Client: The target is a glyoxalase/bleomycin resistance protein/dioxygenase from Bacillaceae: MVLKRLDTVCLMVKDIERAGCWYEKSLDLKEVFRGNGYRVLAPEAGGVPITLEEGVPESGGSYPIFFVENAEQVHDALKQRGVKTSAVQTDKDNRFFDFWDPDGNRMQVCYYIE

The starting antibody Fv, numbered sequentially along each chain, is: VH: DVQLQESGPSLVKPSQTLSLTCSVTGDSITSGLWSWIRKFPGNRLEYMGFVFDEWKNKYNPSLKSRISITRDTSKNQYYLDLNSVTTEDTATYYCANLVDDYWGQGTLVTVSA VL: DIVLTQSPATLSVTPGNSVSLSCRASQSVLNAVHWYQQKSHESPRLLIKYASESLSGIPSRFSGSGSGTDFTLSINSVETEDFGMYFCQQRFDGQITFGGGTKLEIK

Modelled complex:
């Protein structure tokens, strides 16, 4: 048995059309595919895409973390776009903050020296 | 200003492998639908497949046994390899990003003995 | 495979008249149909996305409609620059296919 790769991360959203628009406008993601009750959106820089599924958002304790080049710049941009965020925190060489979509799905931005 | 350009041989013999390169400038090929599409004589288009990242590809099922699409992010290029070609593979080959609507000029590849 | 059937195969029209091009899917694709134009010696160009969404830089005479299995591209008052091939494309459920095309030519 071989797991080849992490293919996508699914987030449950209440209204797929409204959520798709939010992820494109707030996070600058681009829709790649759609189907019955789901849409797949990819970051411009690449990597694992997000899949939005229509349903009841769940509090499962797992959440996607996006690596960025400058956590403070991203934090300021998201706040200006009206996105709910935590304060930027520092843990040794890591800078990070949480943010949420309109359905309460938690996500995180991080930066660390590579 | 994003540009895509196909390059490779214009003539390939039957049973050989057709190999093409798409060179991309002005954008990174790390996300999106970076695709190969071909147009046959008679103006019919066929979607061949895409590369999403280094290991994630999706191919037209009719080509699945013969096609490979790969990329090199350090050169910002992606590639088409089509094995065991026949004269029915004669077409104009396009590279394209379907999300942002970027297309190369197309390159005619003729498969002939 | 999801098959897209375009009709008519050829449309002859006098500039100034309006036309409609048909695209029919073999199964529902919701609104995941896109329309492309390809003029002679040019690469395809996206005209309409998601059945009816207009695009910046595309003349307003182009419009799209439909959902499910039946889709239409309308061109109001065809201009001489509009002659060429028109393709529908679907991107439903991770599959991508093109229709057979409609050739728009001068009458």
């Amino acid at each position: 048995m071989v797991l080849k790769r992490l293919d996508t991360v699914c987030l449950m959203v209440k209204d797929i059309e409204r959520a798709g628009c939010w992820y494109e406008k707030s996070l600058d993601l681009k829709e790649v595919f759609r189907g019955n009750g789901y849409r797949v959106l990819a970051p411009e820089a690449g990597g694992v895409p997000i899949t939005l599924e229509e349903g009841v958002p769940e509090s499962g304790g797992s959440y996607p973390i996006f690596f960025v080049e400058n956590a403070e710049q991203v934090h300021d941009a998201l706040k200006q776009r009206g996105v709910k965020t935590s304060a930027v925190q520092t843990d040794k060489d890591n800078r990070f903050f949480d943010f949420w979509d309109p359905d309460g799905n938690r996500m995180q931005v991080c930066y660390y020296i590579e | 200003d994003v540009q895509l350009q196909e390059s490779g041989p214009s003539l390939v013999k039957p049973s050989q492998t057709l190999s093409l390169t798409c060179s991309v400038t002005g954008d990174s090929i790390t996300s999106g639908l970076w695709s190969w599409i071909r147009k046959f004589p008679g103006n019919r288009l066929e979607y061949m497949g895409f590369v999403f990242d280094e290991w994630k590809n999706k191919y037209n099922p009719s080509l699945k046994s013969r096609i490979s699409i790969t990329r090199d992010t350090s050169k910002n290029q992606y590639y088409l390899d089509l094995n065991s070609v026949t004269t029915e593979d004669t077409a104009t080959y396009y590279c394209a990003n379907l999300v942002d609507d970027y297309w190369g000029q197309g390159t005619l590849v003729t498969v002939s003995a | 495979d999801i098959v897209l059937t375009q009709s008519p195969a050829t449309l002859s029209v006098t500039p100034g008249n309006s036309v409609s091009l048909s695209c029919r899917a073999s199964q529902s694709v919701l609104n995941a149909v896109h329309w492309y134009q390809q003029k002679s010696h040019e690469s395809p160009r996206l005209l309409i996305k998601y059945a009816s969404e207009s695009l910046s830089g595309i003349p307003s005479r182009f419009s799209g409609s439909g959902s499910g299995t039946d889709f239409t591209l309308s061109i109001n008052s065809v201009e001489t620059e509009d002659f060429g091939m028109y393709f529908c494309q679907q991107r439903f459920d991770g599959q991508i296919t093109f229709g057979g095309g409609t050739k728009l030519e001068i009458k």

Consultant: Every structure and every effect on binding here is computed rather than measured.

Client: What do H:T30A, H:S31G and H:W55Y in the heavy chain do, with L:G94M in the light chain?

Consultant: They are predicted to boost binding, and this mutant becomes the working design. L:M94 rests against target F33, which glycine only grazed, plausibly adding hydrophobic contact. H:A30 eases off target A45, H:G31 gives up a hydrogen bond to the target's P43 backbone, and H:Y55 stays against target R5 without the earlier backbone hydrogen bond. No single change can take the credit.

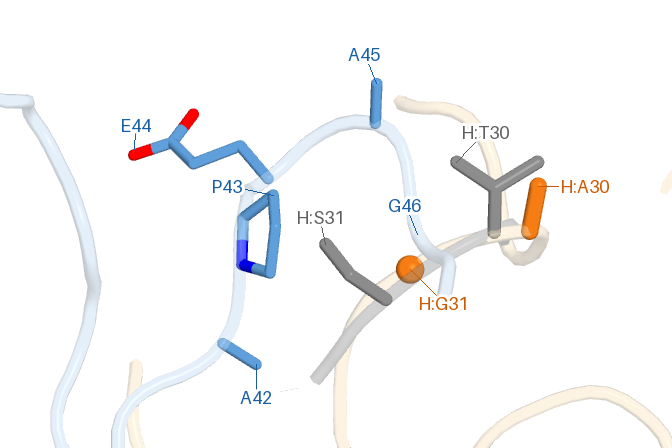
H:S31G and H:T30A beside target P43 to G46, with old side chains gray, new ones orange and target residues blue. Only one of the repeated predictions is pictured each time, with dashes for its possible hydrogen bonds; the text counts only contacts that most of the models share.

Client: With unprefixed residues meaning the target's, what about H:A30H, H:K56E and L:Y50E?

Consultant: This mutant scores far below the working design, and its placement is uncertain. H:K56 had a salt bridge to D7, and L:Y50 a hydrogen bond to E31. Glutamates would face both acids with like charge, a likely source of repulsion.

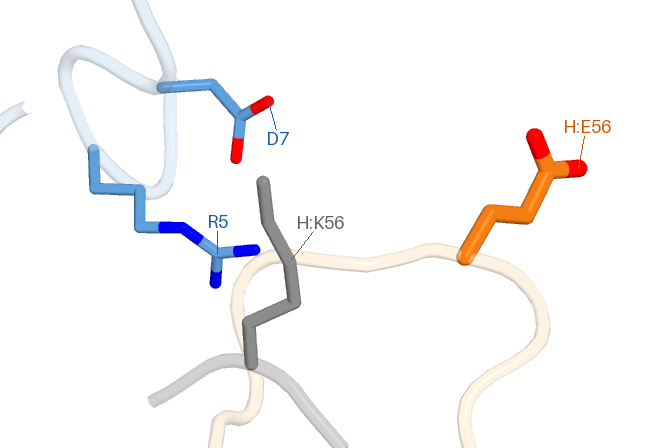
H:K56E laid onto the earlier pose, near target R5 and D7.

Client: How do H:D53Y and H:E54G fare?

Consultant: The predicted effect is positive, and both are kept. Where aspartate only brushed G47, H:Y53 lies against D7, G47, V48 and P49 and hydrogen-bonds to the L6 backbone. H:G54 replaces a glutamate that had no stable partner and bonds to R5 through its backbone, although H:Y55 loses its packing there. Removing two acids near D7 may also help.

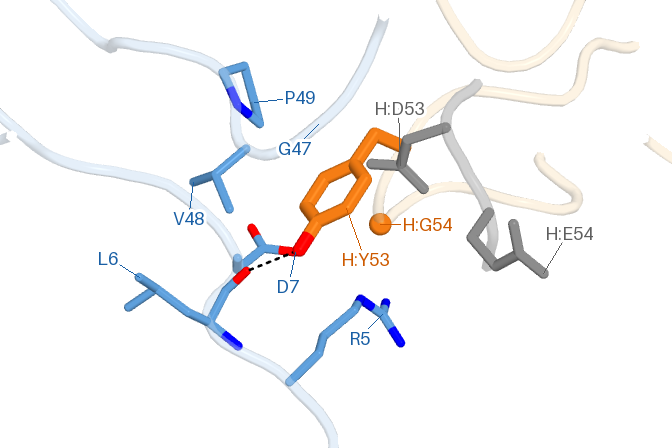
H:D53Y and H:E54G with target R5 to D7 and G47 to P49.

Client: And H:G31K, H:F50I and H:Y53R?

Consultant: They are predicted to diminish binding sharply, with no reliable pose to inspect. Two aromatic rings disappear, H:F50 from F33 and H:Y53 from the surface around P49. Isoleucine and a charged, flexible arginine may cover those surfaces poorly.

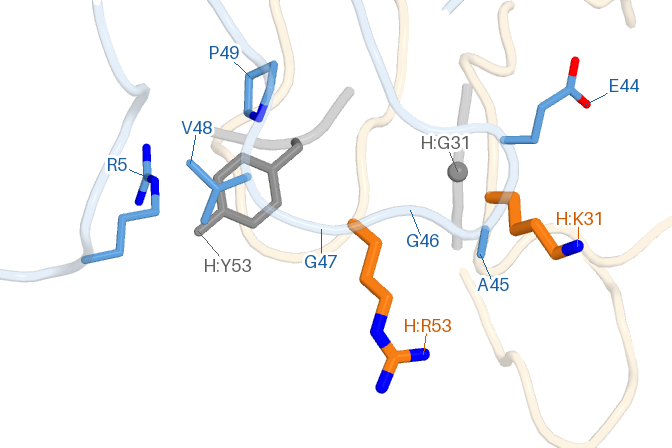
H:Y53R and H:G31K laid onto the earlier pose, near target R5 and E44 to P49.

Client: What happens with H:G31T, H:L33E, H:Y55M and L:Y50S?

Consultant: The predicted effect is strongly negative. The antibody is modelled elsewhere, with H:T31 at K84 and W100, H:E33 at A87 and H:M55 at R106. The original site may be disfavored because a charge replaces the leucine against F33, while serine lacks the reach of L:Y50 toward E31 and R34.

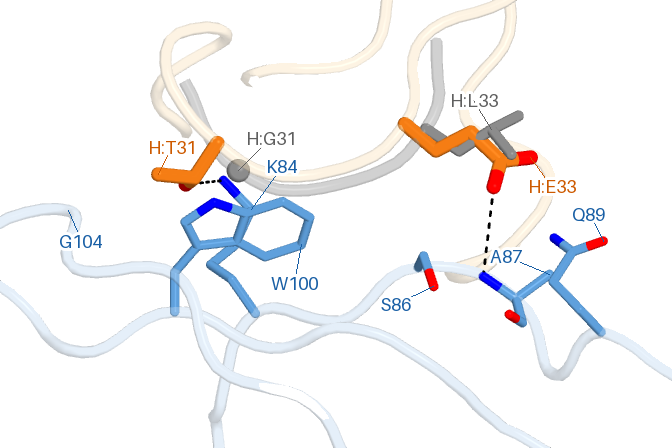
H:G31T and H:L33E near target K84, A87 and W100, with the old binder laid onto the new pose.

Client: What about H:F50M with H:Y53F?

Consultant: The pair scores below the working design. H:M50 still meets F33, but H:F53 loses the hydrogen bond to L6 and shifts toward V32 and A42, keeping P49. That suggests the tyrosine hydroxyl helps position the ring, though the methionine may share the blame.

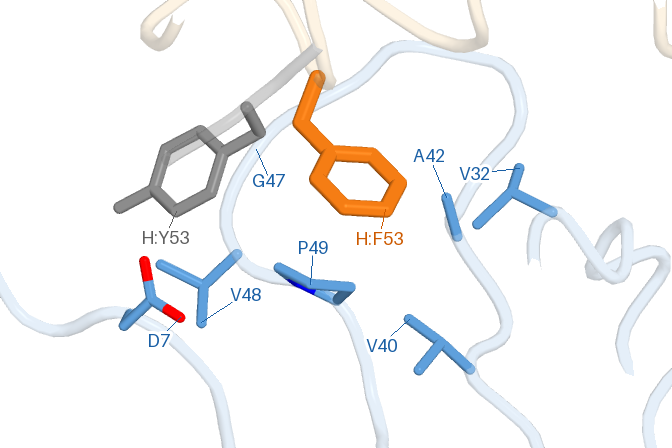
H:Y53F among target D7, V32, A42 and P49.

Client: How about H:D100W and L:N31D?

Consultant: Together they are predicted to diminish binding greatly. H:W100 touches K30 but forfeits the aspartate's salt bridge to it, and H:D27 ends up near the like-charged E44. L:D31 turns a hydrogen bond with R34 into a salt bridge, which looks favorable, so the tryptophan is the likelier cause.

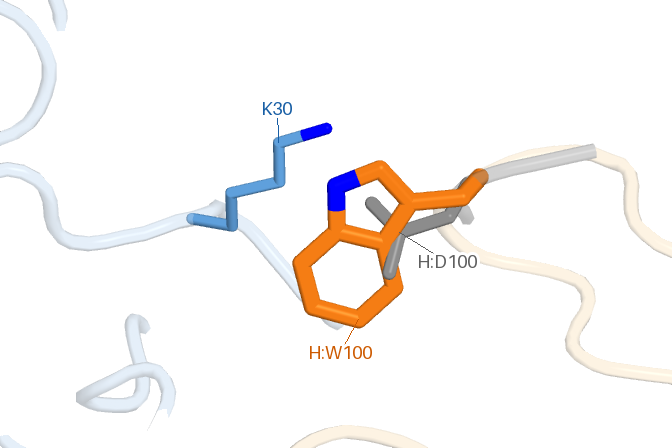
H:D100W beside target K30.

Client: What comes of H:L33G, H:F52I, L:L30K and L:R91Q?

Consultant: This mutant scores far below the working design and cannot be placed with confidence. The two light-chain residues made only glancing contacts, whereas H:L33 sat against F33 and H:F52 covered V32, F33, A42 and P49. Shrinking both probably hollows out the hydrophobic center.

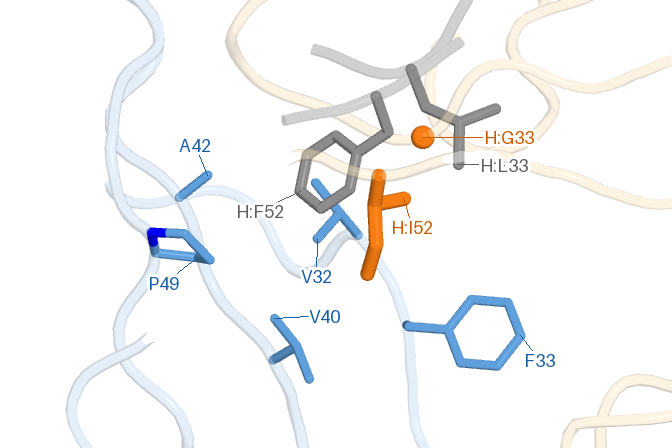
H:F52I and H:L33G with target V32, F33, A42 and P49.

Client: And H:L33V, H:Y55W and L:L30S?

Consultant: These are predicted to boost binding and join the working design. Tyrosine only skimmed R5 and D7, but H:W55 hydrogen-bonds to D7's side chain and backbone and nestles against F33, V40 and P49. An indole, offering a broad face and a hydrogen-bond donor, seems suited to this mixed surface. H:V33 meets V32 as well as F33, while L:S30 has no lasting contact. Packing of L:A32 against R34 and L:Y50 against E31 is lost.

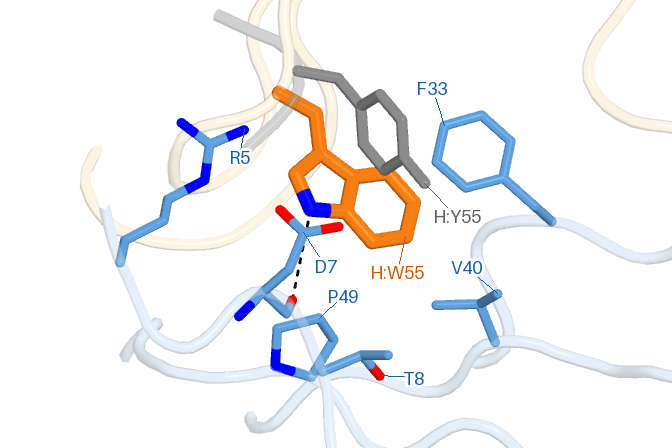
H:Y55W with target D7, F33, V40 and P49.

Client: What do L:N31D, L:E53Q and L:R91K do?

Consultant: Their predicted effect is positive, so all three carry forward. L:D31 again forms a salt bridge with R34. Where arginine only grazed R34, L:K91 hydrogen-bonds to the V32 backbone and lies along F33, perhaps because its slimmer tip fits beside the strand. Neither L:E53 nor L:Q53 holds a target contact.

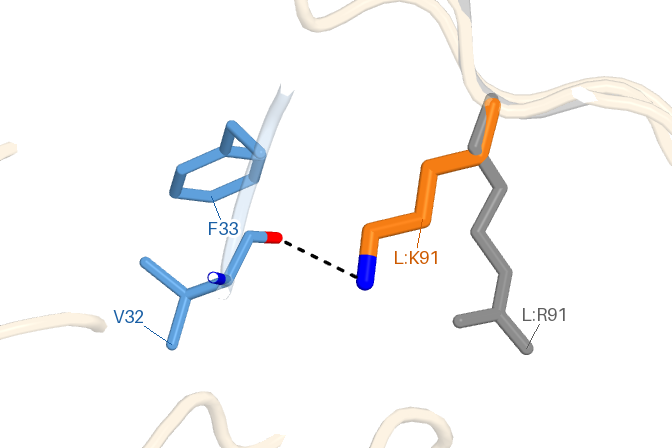
L:R91K beside target V32 and F33.

Client: How does the mutant with H:G31K, H:F50Y and H:Y53F compare?

Consultant: It scores far below the working design, without a dependable pose. H:F53 lacks the hydroxyl that probably bonds to L6, while the other changes add bulk near A45 and polarity against F33. Any of these could contribute.

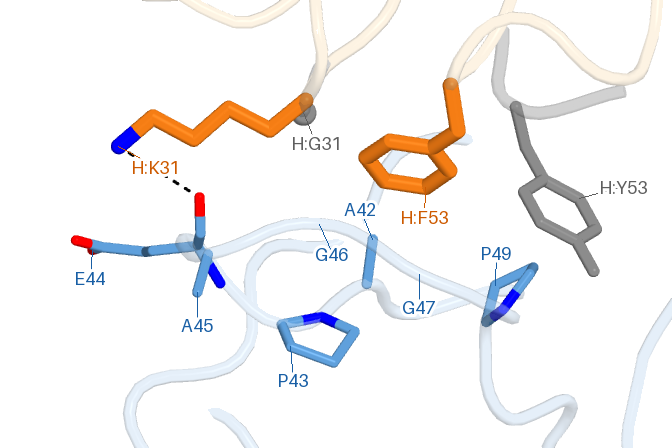
H:Y53F and H:G31K near target A42 to G47 and P49.

Client: What about H:V33L, H:F52R and L:Y50T?

Consultant: The predicted effect is large and negative. H:R52 leaves the hydrophobic patch to hydrogen-bond with the backbone of P43, G46 and G47, apparently a poor exchange. Its neighbor H:Y53 loses the L6 bond, and L:T50 loses the bond to E31. H:L33 keeps the valine's partners.

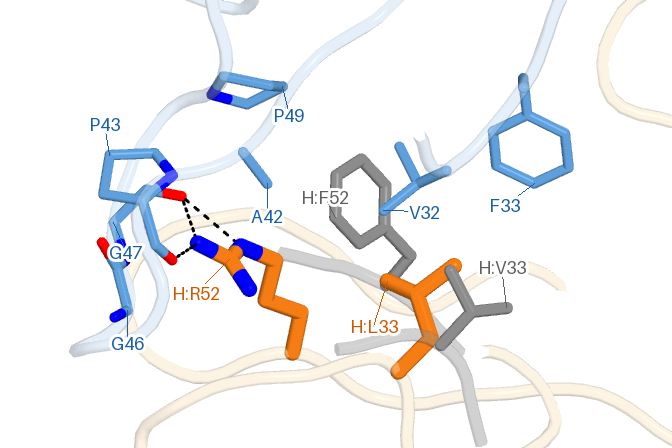
H:F52R and H:V33L with target V32, F33, P43, G46 and G47.

Client: And H:A30M, H:G31S and L:K91Q?

Consultant: They are predicted to diminish binding substantially. H:M30 remains peripheral and H:S31 gains a hydrogen bond to the E44 backbone, but L:Q91 loses the lysine's hold on V32 and F33. That loss is the most visible explanation, though it is not isolated.

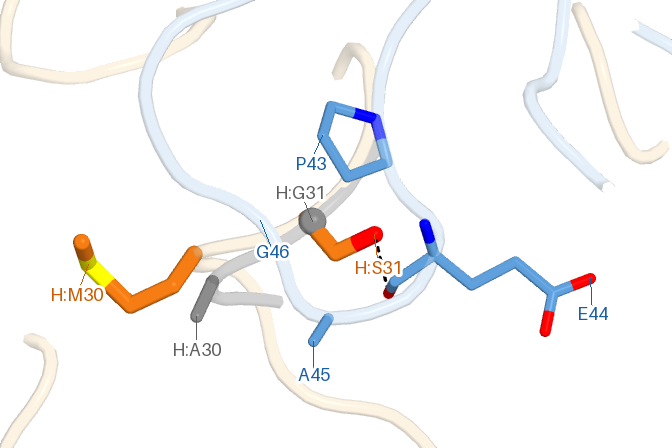
H:G31S and H:A30M beside target P43 to G46.

Client: What follows from H:F52Y and H:W55Y?

Consultant: This mutant scores far below the working design. H:Y55 rests on R5, abandoning the tryptophan's bonds to D7 and its hydrophobic contacts, and H:Y52 loses V32. The hydrogen bonds from H:Y53 to L6 and L:K91 to V32 also vanish, although H:K56 gains a salt bridge to D7. Aromatic rings do not appear interchangeable here.

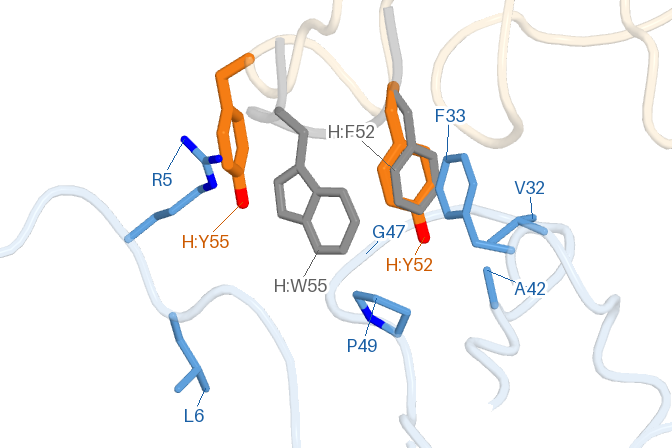
H:W55Y and H:F52Y near target R5, F33 and P49, with the old binder laid onto the new pose.

Client: How do H:F50Y, L:D31E and L:K91I fare?

Consultant: Their predicted effect is strongly negative. L:E31 keeps the charge yet loses the R34 salt bridge, suggesting that length matters. L:I91 has no side-chain donor for the V32 backbone. H:Y50 still meets F33, but H:W55 loses both hydrogen bonds to D7.

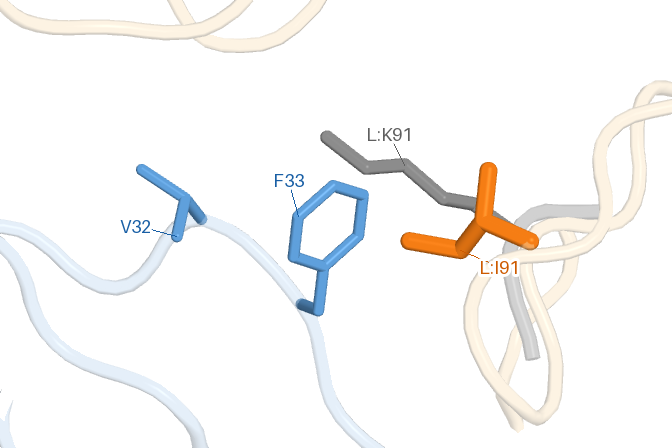
L:K91I beside target V32 and F33.

Client: What about H:G31Y, H:F52M and H:W55V?

Consultant: They are predicted to diminish binding severely, and no trustworthy pose emerges. H:F52 and H:W55 both covered F33 and P49. Methionine and valine probably cannot fill that space, and valine's side chain cannot hydrogen-bond to D7.

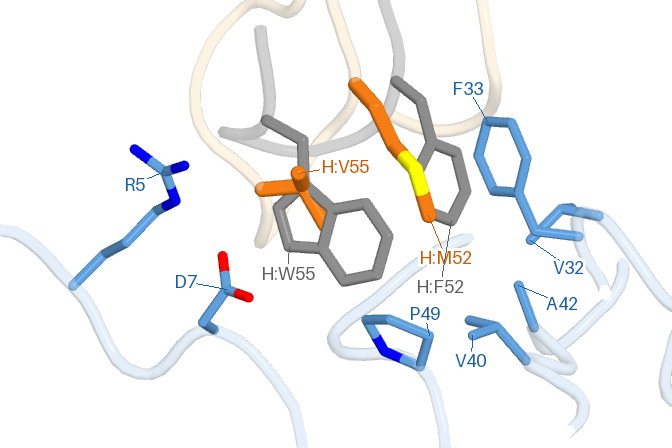
H:W55V and H:F52M with target D7, F33, V40 and P49.

Client: And H:A30G, L:Y50G and L:F92Y?

Consultant: The mutant scores below the working design. L:Y92 stays against G35 and N36 and adds a hydrogen bond to the N36 backbone, while H:G30 remains marginal. L:G50 gives up both E31 and R34, which probably outweighs the new bond.

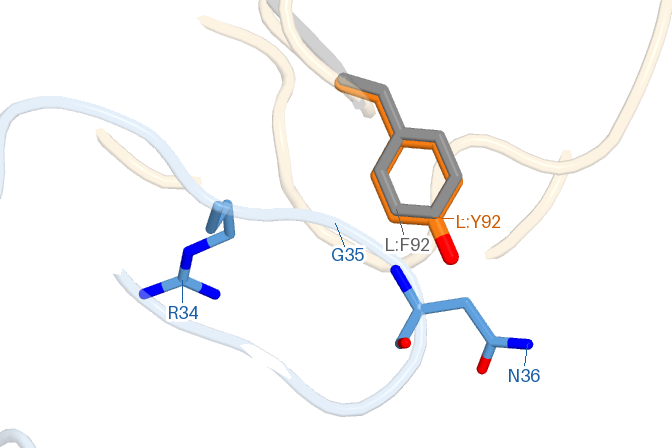
L:F92Y beside target R34, G35 and N36.

Client: What do H:G54D and H:D100G do?

Consultant: The predicted effect is sharply negative. H:D54 loses the backbone hydrogen bond to R5, perhaps because glycine permits a loop shape that aspartate resists, and H:Y53 slips off D7. H:G100 loses both packing and the salt bridge with K30.

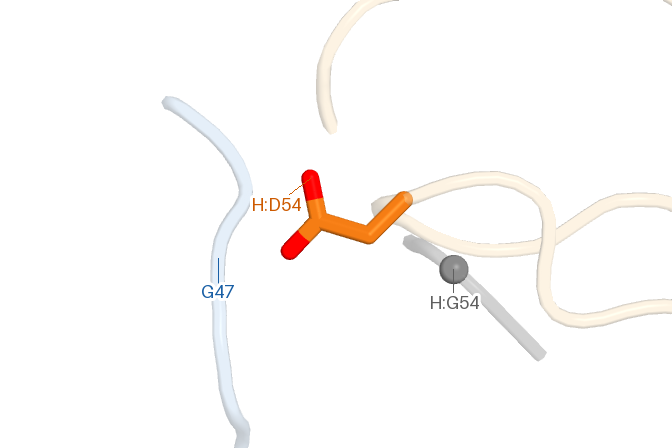
H:G54D near target G47, with the old binder laid onto the new pose.

Client: Which design is best overall?

Consultant: The working design that took up L:N31D, L:E53Q and L:R91K scores far above the start, with a confidently predicted interface. It also carries H:T30A, H:S31G, H:L33V, H:D53Y, H:E54G, L:L30S and L:G94M, while H:W55 is back to its starting identity: VH: DVQLQESGPSLVKPSQTLSLTCSVTGDSIAGGVWSWIRKFPGNRLEYMGFVFYGWKNKYNPSLKSRISITRDTSKNQYYLDLNSVTTEDTATYYCANLVDDYWGQGTLVTVSA VL: DIVLTQSPATLSVTPGNSVSLSCRASQSVSDAVHWYQQKSHESPRLLIKYASQSLSGIPSRFSGSGSGTDFTLSINSVETEDFGMYFCQQKFDMQITFGGGTKLEIK

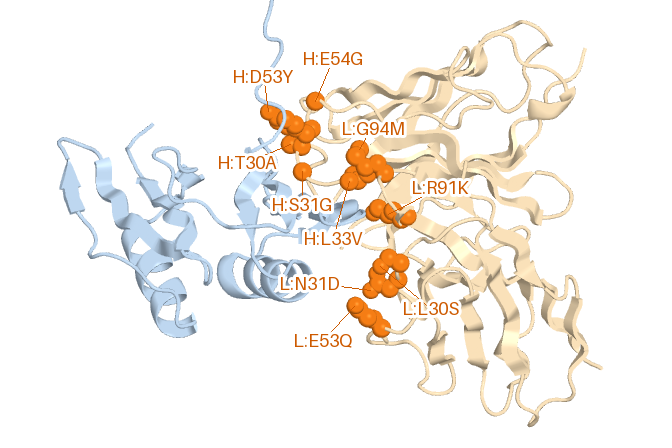
The whole complex, with the target pale blue, the binder pale orange and side chains that differ from the start as orange spheres.

Client: So what does this target want from a binder?

Consultant: The predictions favor hydrophobic cover over V32, F33, V40, A42 and P49, supplied by the rings of H:F50, H:F52, H:Y53 and H:W55, with H:V33 and L:M94 alongside. They also favor hydrogen bonds around that patch: tyrosine at H:53 to L6, the glycine backbone at H:54 to R5, tryptophan at H:55 to D7 and lysine at L:91 to V32.

At the rim, they prefer aspartates at H:100 and L:31, facing K30 and R34, and tyrosine at L:50 for E31. L:F92 covers G35 and N36, while L:D93 bonds to R34 and Y38.

They disfavor charged or much smaller residues in the hydrophobic center, acids facing D7 or E31, and loss of either salt bridge. Every mutant replacing H:G31 also scores below its working design. Because changes always come in groups, each single-position preference remains an inference.